# Reading a nanobody's interface with glutamate racemase

The surface this nanobody covers on bacterial glutamate racemase is mostly helical, mixing small nonpolar side chains with charged ones, with loops alongside. Every structure and outcome here is computed, and none is measured.

Target sequence: MKIAFFDSGIGGLSVLHHAMRVLPNEQFVFYADEDNVPYGVKTREEVMGFVQQAFDFLVGCDVKAIVVACNTATSVAVREMRHRYDIPIIGMEPAAKKALDLDGEHRVLVAATPITVHGKKMQILIDRFDKDHLVDLLPLPRLVEFAEREEFRSEAVRAYLEQELGRFPLADYSALVLGCTHFNYFKDTMREIMPENMHFVDGNEGTVRELMRQLDARHGLENLPQTVDYYYSGRRVEDAAELARIARYMERLDLVYEIH

Starting nanobody: ELQLVESGGGLVQAGGSLTVSCAASGFIFAANAMGWSRQAPGKERELVAAIGVTGITKYADTVKGRFTISRDNAKNTLYLQMNSLKPEDTAMYYCAARNPGGLWRFTESNAYWGQGTQVTVSG

Backbone model:
Amino acid sequence: MKIAFFDSGIGGLSVLHHAMRVLPNEQFVFYADEDNVPYGVKTREEVMGFVQQAFDFLVGCDVKAIVVACNTATSVAVREMRHRYDIPIIGMEPAAKKALDLDGEHRVLVAATPITVHGKKMQILIDRFDKDHLVDLLPLPRLVEFAEREEFRSEAVRAYLEQELGRFPLADYSALVLGCTHFNYFKDTMREIMPENMHFVDGNEGTVRELMRQLDARHGLENLPQTVDYYYSGRRVEDAAELARIARYMERLDLVYEIH
Amino acid sequence: ELQLVESGGGLVQAGGSLTVSCAASGFIFAANAMGWSRQAPGKERELVAAIGVTGITKYADTVKGRFTISRDNAKNTLYLQMNSLKPEDTAMYYCAARNPGGLWRFTESNAYWGQGTQVTVSG
């Protein structure tokens, strides 16, 4: 049986990329809802519908777990999906909490999509865990569009990040939280702007650790040749040009993986 | 269906040069990261070099500056140019393909492997 990773677009490849490194003997399905990306500017009702449609497809693909590798879809839909299906459904781990736990003295900048930044779940997390008011929120909606175009290091990307990050006295910050799975692609460009004492935090390790825990509890871990099947909005990706595009994203993640 | 066939191995004197090649079929070559690993007698298999779909390369520290990996997507062929060869380069050299991602990590479980070609460096 296979482990499915779902995202609105190609941002979820960053979570799959980590999973493939720590689960070398598993088989994967990756589903990108490329017809409807970006999710961060949709309504909550629209996102729920897209996630439901993707799940109806994925449960027919011989899957033993589904990772919602999308922070926006996690906040909107994961609770409802867990009520509808018996298999493990893992959402993105909240990286803002992780960042606060690591330091607790310096400020934390949380980059995310507008729907995540303004969402009730983000406010509840801050109210519960940020007692010293160290968290600042930064919506970066254009990064999703840049990533979907493979535009990572252009002058447009650099100017956008310089403008948005420059609104903050970055020397006071210990962490930039990557609150959208699309943002991992930009770590090199962001690193050039960020001061040396400010480092990245994401939810990828915690998400995959929870996946492993739930699969182990069900005796679902296997010892198979590793494979990945790719789908765009329910359609199998078999075209050479599209497979090469996915391979370019994976190489991009290889390049930025060790940047902290 | 998937096949990786190495060739070009042989005996060469220390300080000499050799090119090994790998003919690939049964998959979309241009969409795969490719690599060379080697296994000397009594040792574990080690990655020597890898090349991605964009042409990005990585090398083991023991071969940097001496070995060059390249690919010809029109011919579905992977190459390893080996210069300044040393006796410790003696090994069976294996071609590997991995689709997708993970340029640096080719394992029995995540990659397809060829039969290998023997390289022996004397002197």
């Amino acid at each position: 049986m296979k482990i499915a990773f779902f995202d609105s677009g190609i941002g979820g490849l960053s979570v799959l990329h980590h999973a493939m490194r720590v689960l070398p003997n598993e088989q994967f399905v990756f589903y990108a809802d490329e017809d409807n990306v970006p999710y961060g500017v949709k309504t909550r009702e629209e996102v729920m519908g897209f996630v439901q449609q993707a799940f109806d497809f994925l449960v027919g693909c011989d899957v033993k777990a589904i990772v919602v590798a999308c922070n926006t879809a996690t906040s909107v839909a994961v609770r409802e999906m867990r009520h509808r299906y018996d298999i493990p459904i893992i959402g993105m781990e909240p990286a803002a909490k992780k960042a606060l736990d690591l330091d607790g003295e310096h400020r934390v900048l949380v980059a995310a999509t507008p729907i995540t930044v303004h969402g009730k779940k983000m406010q509840i997390l801050i109210d519960r865990f940020d007692k010293d008011h160290l968290v600042d929120l930064l919506p970066l909606p254009r990064l999703v569009e840049f990533a979907e175009r493979e535009e990572f290091r252009s002058e447009a990307v650099r100017a956008y990040l310089e403008q948005e990050l420059g609104r903050f006295p970055l020397a006071d910050y210990s962490a930039l939280v990557l609150g959208c799975t699309h943002f991992n692609y930009f770590k090199d460009t962001m690193r050039e702007i960020m001061p040396e004492n400010m480092h990245f935090v994401d939810g990828n390790e915690g998400t995959v650790r929870e996946l492993m825990r739930q699969l182990d509890a069900r005796h679902g871990l296997e010892n198979l040749p590793q494979t990945v099947d790719y789908y765009y909005s329910g359609r199998r990706v078999e075209d050479a040009a599209e497979l090469a595009r996915i391979a370019r994203y994976m190489e991009r993640l290889d390049l930025v993986y060790e940047i902290h | 269906e998937l096949q990786l066939v190495e060739s070009g191995g042989g005996l060469v004197q220390a300080g000499g040069s050799l090119t090994v090649s790998c003919a690939a079929s049964g998959f979309i070559f241009a969409a795969n990261a490719m690599g060379w690993s080697r296994q000397a007698p009594g040792k574990e298999r080690e990655l020597v070099a890898a090349i991605g779909v964009t042409g990005i390369t990585k090398y083991a520290d023991t071969v940097k500056g001496r070995f060059t990996i390249s690919r010809d997507n029109a011919k579905n062929t992977l190459y390893l140019q080996m210069n300044s060869l040393k006796p410790e380069d003696t090994a069976m050299y294996y071609c590997a393909a991995r689709n997708p991602g993970g340029l640096w990590r080719f394992t029995e479980s995540n990659a397809y492997w060829g039969q290998g070609t023997q390289v022996t460096v004397s002197g």

Numbering is sequential along each chain, not an antibody scheme. Each mutant is built on and compared with the template, the best design so far.

## CDR3 at the target's loops

Binder Ser109 hydrogen-bonds to target Asn25 and the backbones of Pro24 and Gln226. So if we introduce S109N, does predicted binding go down?

Prediction: No, it goes up, and S109N joins the template. Asparagine keeps the Asn25 and Gln226 bonds but loses the Pro24 bond, so the contacts leave the gain unexplained.

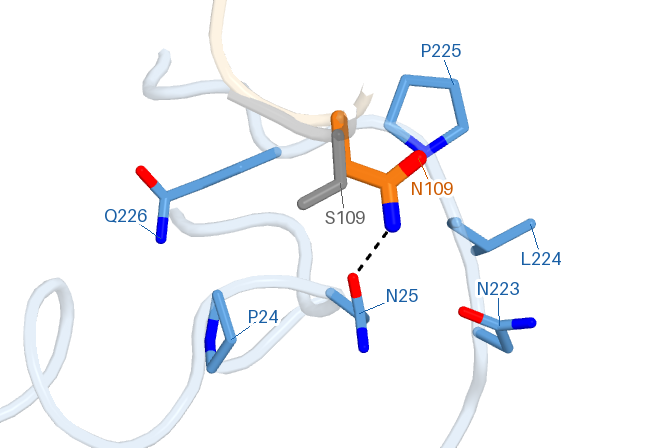
S109N, old side chain gray and new orange, with target Pro24, Asn25 and Gln226 in blue. Here and below, any dashes link polar atoms that lie close in one sampled model; the text goes by what most predictions agree on, which may be fewer bonds.

## CDR2 and CDR3 across helices and loops

Binder Val53 rests against target Ala247, Arg248 and Glu251, its backbone bonding to Glu251. Does V53R undermine what the template does well?

Prediction: Yes, severely. No reliable pose emerges, perhaps because arginine is too bulky for this spot and repels Arg248.

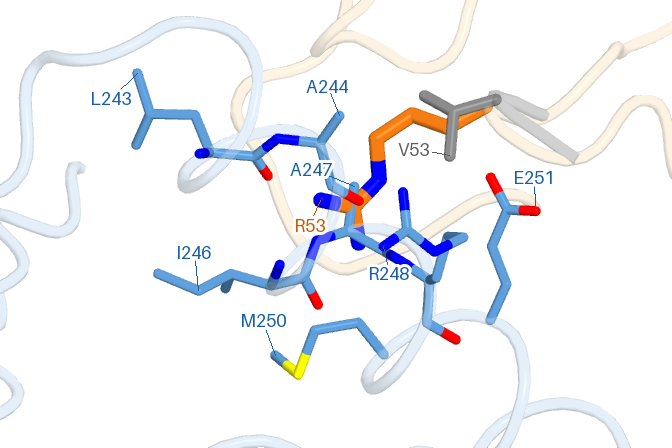
V53R laid onto the template's pose, with target Ala247, Arg248 and Glu251.

Binder Gly52 grazes target Glu251, while binder Asn110 leans on target Gln226. Would you expect G52R with N110S to favor or disfavor binding?

Prediction: The pair strongly disfavors it. Arg52 meets Glu251 and forms a salt bridge with target Asp254, but the pose shifts. Binder Ser110, Val53 and Trp104 lose touch with target Gln226, Arg248 and Asp254, respectively, which probably outweighs the bridge.

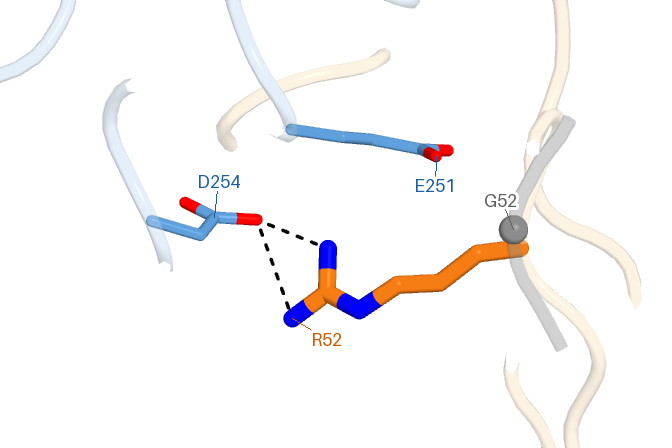
G52R with target Glu251 and Asp254.

Binder Trp104 lies against target Asp254. Can you tell whether W104K gives the target a stronger predicted partner?

Prediction: No, a far weaker one, without a dependable pose. Lysine might seem to suit aspartate, but neighboring binder Arg105 already sits near target Arg21, so more positive charge may be unwelcome.

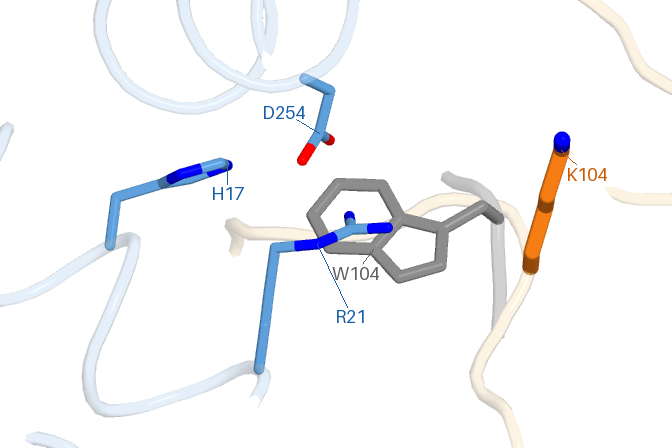
W104K with target His17, Arg21 and Asp254.

Binder Gly52 skims target Glu251, and binder Gly101 brushes target Met20 and Met250. If we introduce G52Y and G101K, does modelled binding fall?

Prediction: Yes, sharply, and the pose becomes uncertain. Either glycine may provide necessary room or flexibility, but we cannot divide the blame.

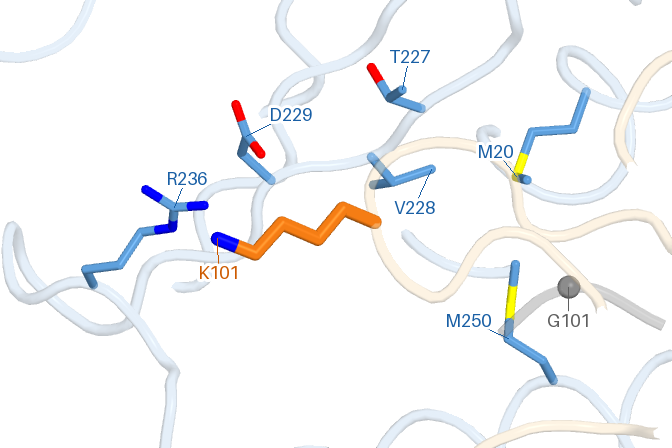
G101K laid onto the template's pose, with target Met20 and Met250.

Binder Thr54 touches target Arg248 and hydrogen-bonds to Glu251, while binder Asn109 bonds to target Asn25 and Gln226. Do T54Q and N109D undermine the template?

Prediction: Yes, they do. Gln54 keeps threonine's contacts and adds a bond to Arg248's backbone, but Asp109 has no lasting contact. That loss is the likelier cause, though neither change is tested alone.

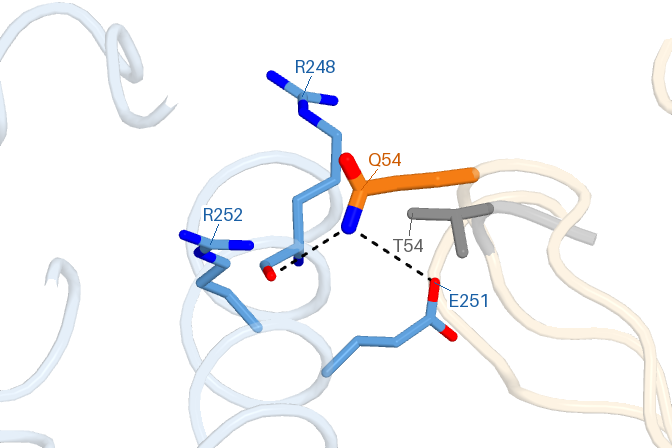
T54Q with target Arg248, Glu251 and Arg252.

Return to binder Gly101, which only just reaches target Met20 and Met250. Should we expect G101E to favor or disfavor binding?

Prediction: It disfavors binding. Glu101 settles against Met20 and binder Thr54 against target Glu251, but binder Asn109 loses its bond to target Asn25. A charge beside nonpolar methionine may also be costly.

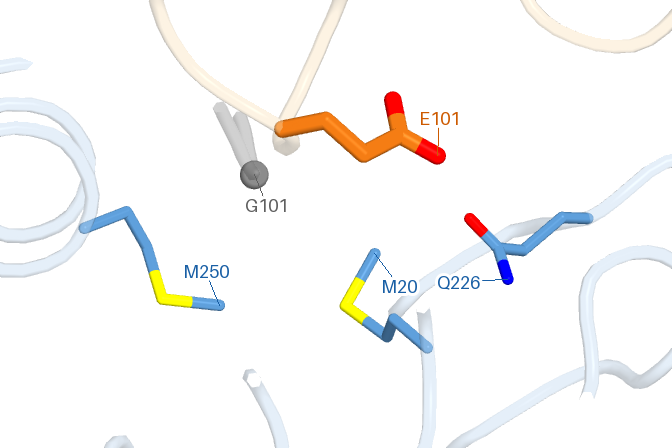
G101E with target Met20, Gln226 and Met250.

Binder Asn99 bonds to the backbone of target Gln226, and binder Gly52 lightly touches target Glu251. Do G52A and N99Y make a stronger predicted partner?

Prediction: No, a much weaker one that cannot be confidently placed. Every mutant replacing Gly52 has fared badly, suggesting tight space, but each carries a second change.

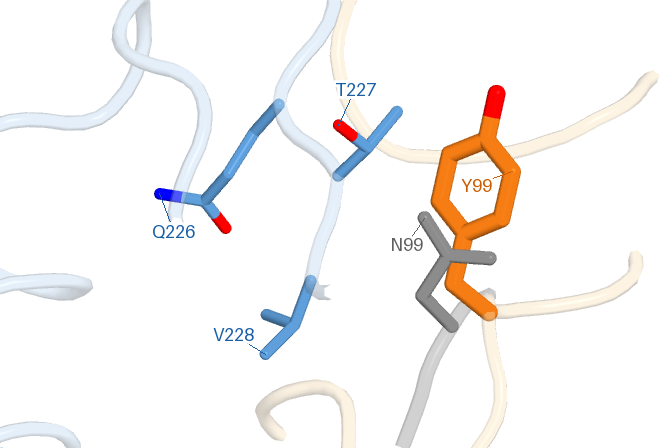
N99Y with target Gln226, Thr227 and Val228.

The template still has Asn99 bonded to target Gln226 and its Trp104 against target Asp254. If we introduce N99G and W104L, does predicted binding drop?

Prediction: No, it rises, and both changes carry forward. Gly99 makes no stable contact and Leu104 only grazes Asp254, yet binder Thr54 and Ile56 now press against target Glu251. Together, the smaller residues may let CDR2 seat better.

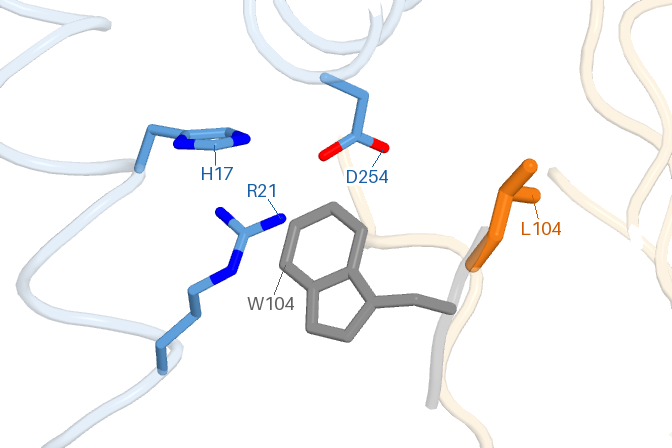
W104L with target His17, Arg21 and Asp254.

## The middle of CDR3

Binder Leu103 nestles against target His17, Met20 and Arg21. Does L103K undermine that arrangement?

Prediction: Yes, it does. In a shifted pose, Lys103 gains a salt bridge to target Glu258 and a backbone bond to Asp254, but lies against positively charged Arg21. Binder Ala31, Arg98 and Pro100 lose contacts with target Ala244, Gln226 and Tyr230, respectively. Repulsion and displacement probably outweigh the gains.

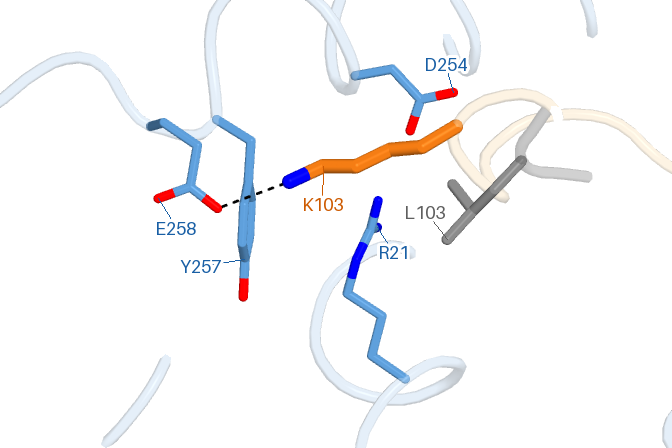
L103K, with the old binder laid onto the new pose, beside target Arg21, Asp254 and Glu258.

Take that same leucine, together with binder Thr54, which contacts target Arg248 and bonds to Glu251. Would you expect T54N with L103S to favor binding?

Prediction: They disfavor it heavily. Asn54 keeps Arg248 but loses Glu251, as do the side chains of binder Val53 and Ile56. Ser103 trades leucine's partners for target Met250. Loosening both loops plausibly explains the decline.

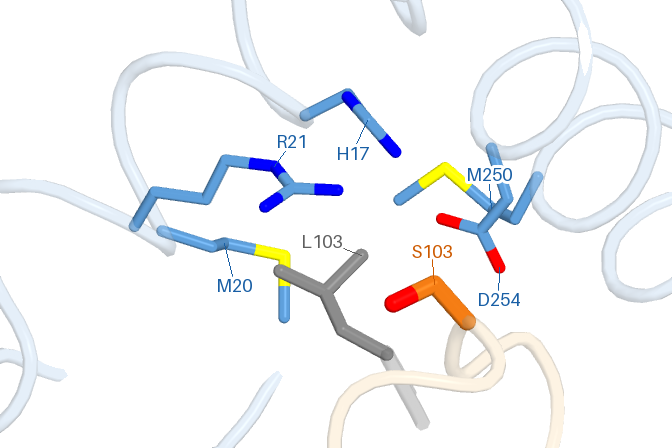
L103S with target His17, Met20, Arg21 and Met250.

## The CDRs along the helical face

Binder Ala30, in CDR1, has no consistent target contact. Does A30I give the target a stronger predicted partner?

Prediction: Yes, a far stronger one, and A30I enters the template. Ile30 takes over target Ala244 from binder Ala31. Binder Pro100 exchanges target Tyr230 and Leu243 for Ala247 and Met250, and binder Leu103 gains a backbone bond to target Asp254. The longer nonpolar side chain seems to fill a gap and reseat CDR3.

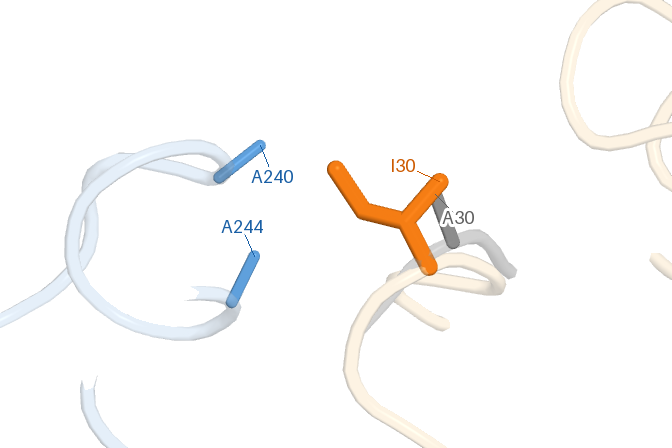
A30I with target Ala240 and Ala244.

Binder Leu103 now lies against target Arg21, Asp254 and Tyr257. If we introduce L103I, does computed binding go down?

Prediction: Yes, it drops. Ile103 keeps the backbone bond to Asp254 but loses leucine's packing, and gains elsewhere apparently cannot compensate. Branching nearer the backbone probably spoils the fit.

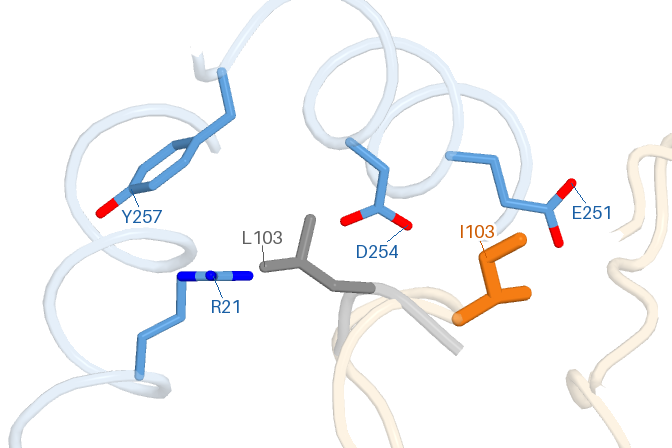
L103I with target Arg21, Asp254 and Tyr257.

Binder Val53 still meets target Ala247, Arg248 and Glu251, and binder Gly101 now bonds through its backbone to target His17. Do V53Y and G101I undermine the template?

Prediction: Yes, badly, leaving no trustworthy pose. Crowding at either site would fit the earlier losses with larger residues there.

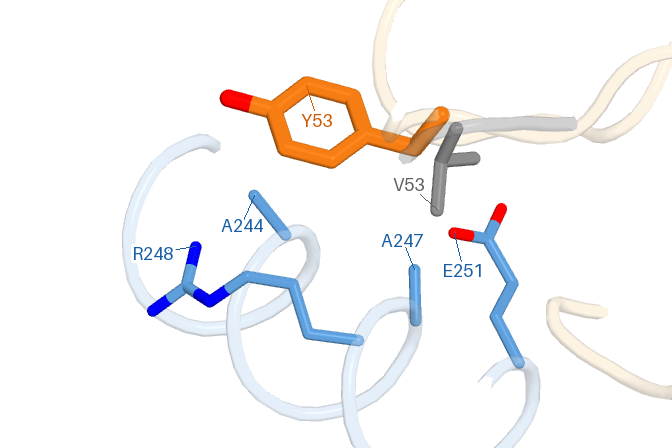
V53Y with target Ala247, Arg248 and Glu251.

Binder Ile56 rests on target Glu251. Would you expect I56H to favor or disfavor binding?

Prediction: It disfavors binding. Histidine touches target Leu255 instead, possibly loosening CDR2's fit around Glu251.

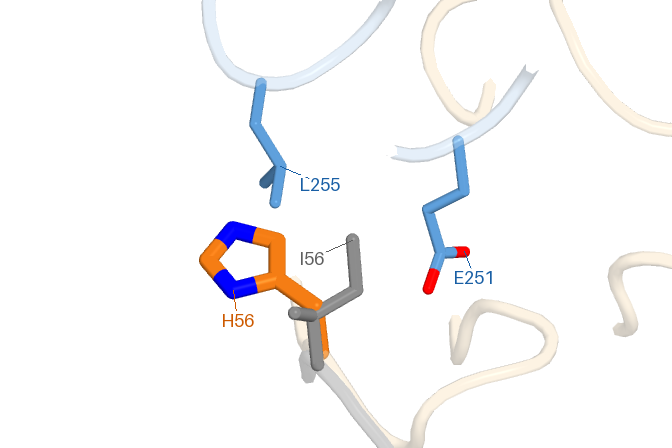
I56H with target Glu251 and Leu255.

## The whole interface

The best design carries A30I, N99G, W104L and S109N. It ranks far above the start, with a confidently predicted interface.

Final sequence: ELQLVESGGGLVQAGGSLTVSCAASGFIFIANAMGWSRQAPGKERELVAAIGVTGITKYADTVKGRFTISRDNAKNTLYLQMNSLKPEDTAMYYCAARGPGGLLRFTENNAYWGQGTQVTVSG

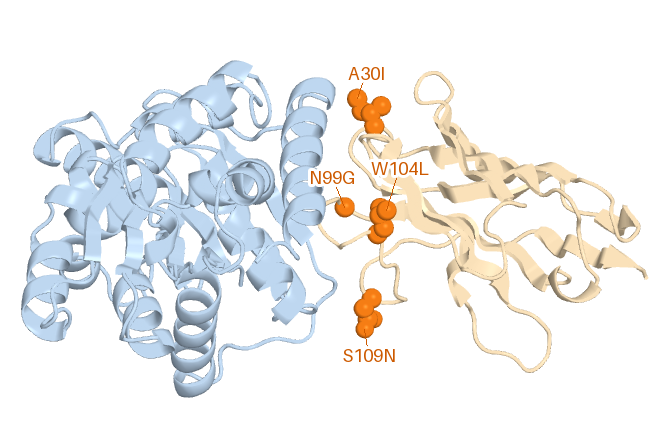
The final complex, target pale blue and binder pale orange, with side chains that differ from the start as orange spheres.

So what does this target want? The predictions favor well-fitted nonpolar side chains along its helices: binder Ile30 on target Ala244, binder Val53 and Pro100 around target Ala247, and binder Leu103 against target Arg21, Asp254 and Tyr257. Around target Glu251, they favor hydrogen bonds from binder Thr54 and packing from Ile56.

Elsewhere on the binder, they prefer Asn109, Gly99 paired with Leu104, and glycine at 101 and probably 52. They argue against bulk at 53, reshaping Leu103, and the charges tried at 101, 103 and 104. Even a new salt bridge brings no predicted benefit when the surrounding contacts give way.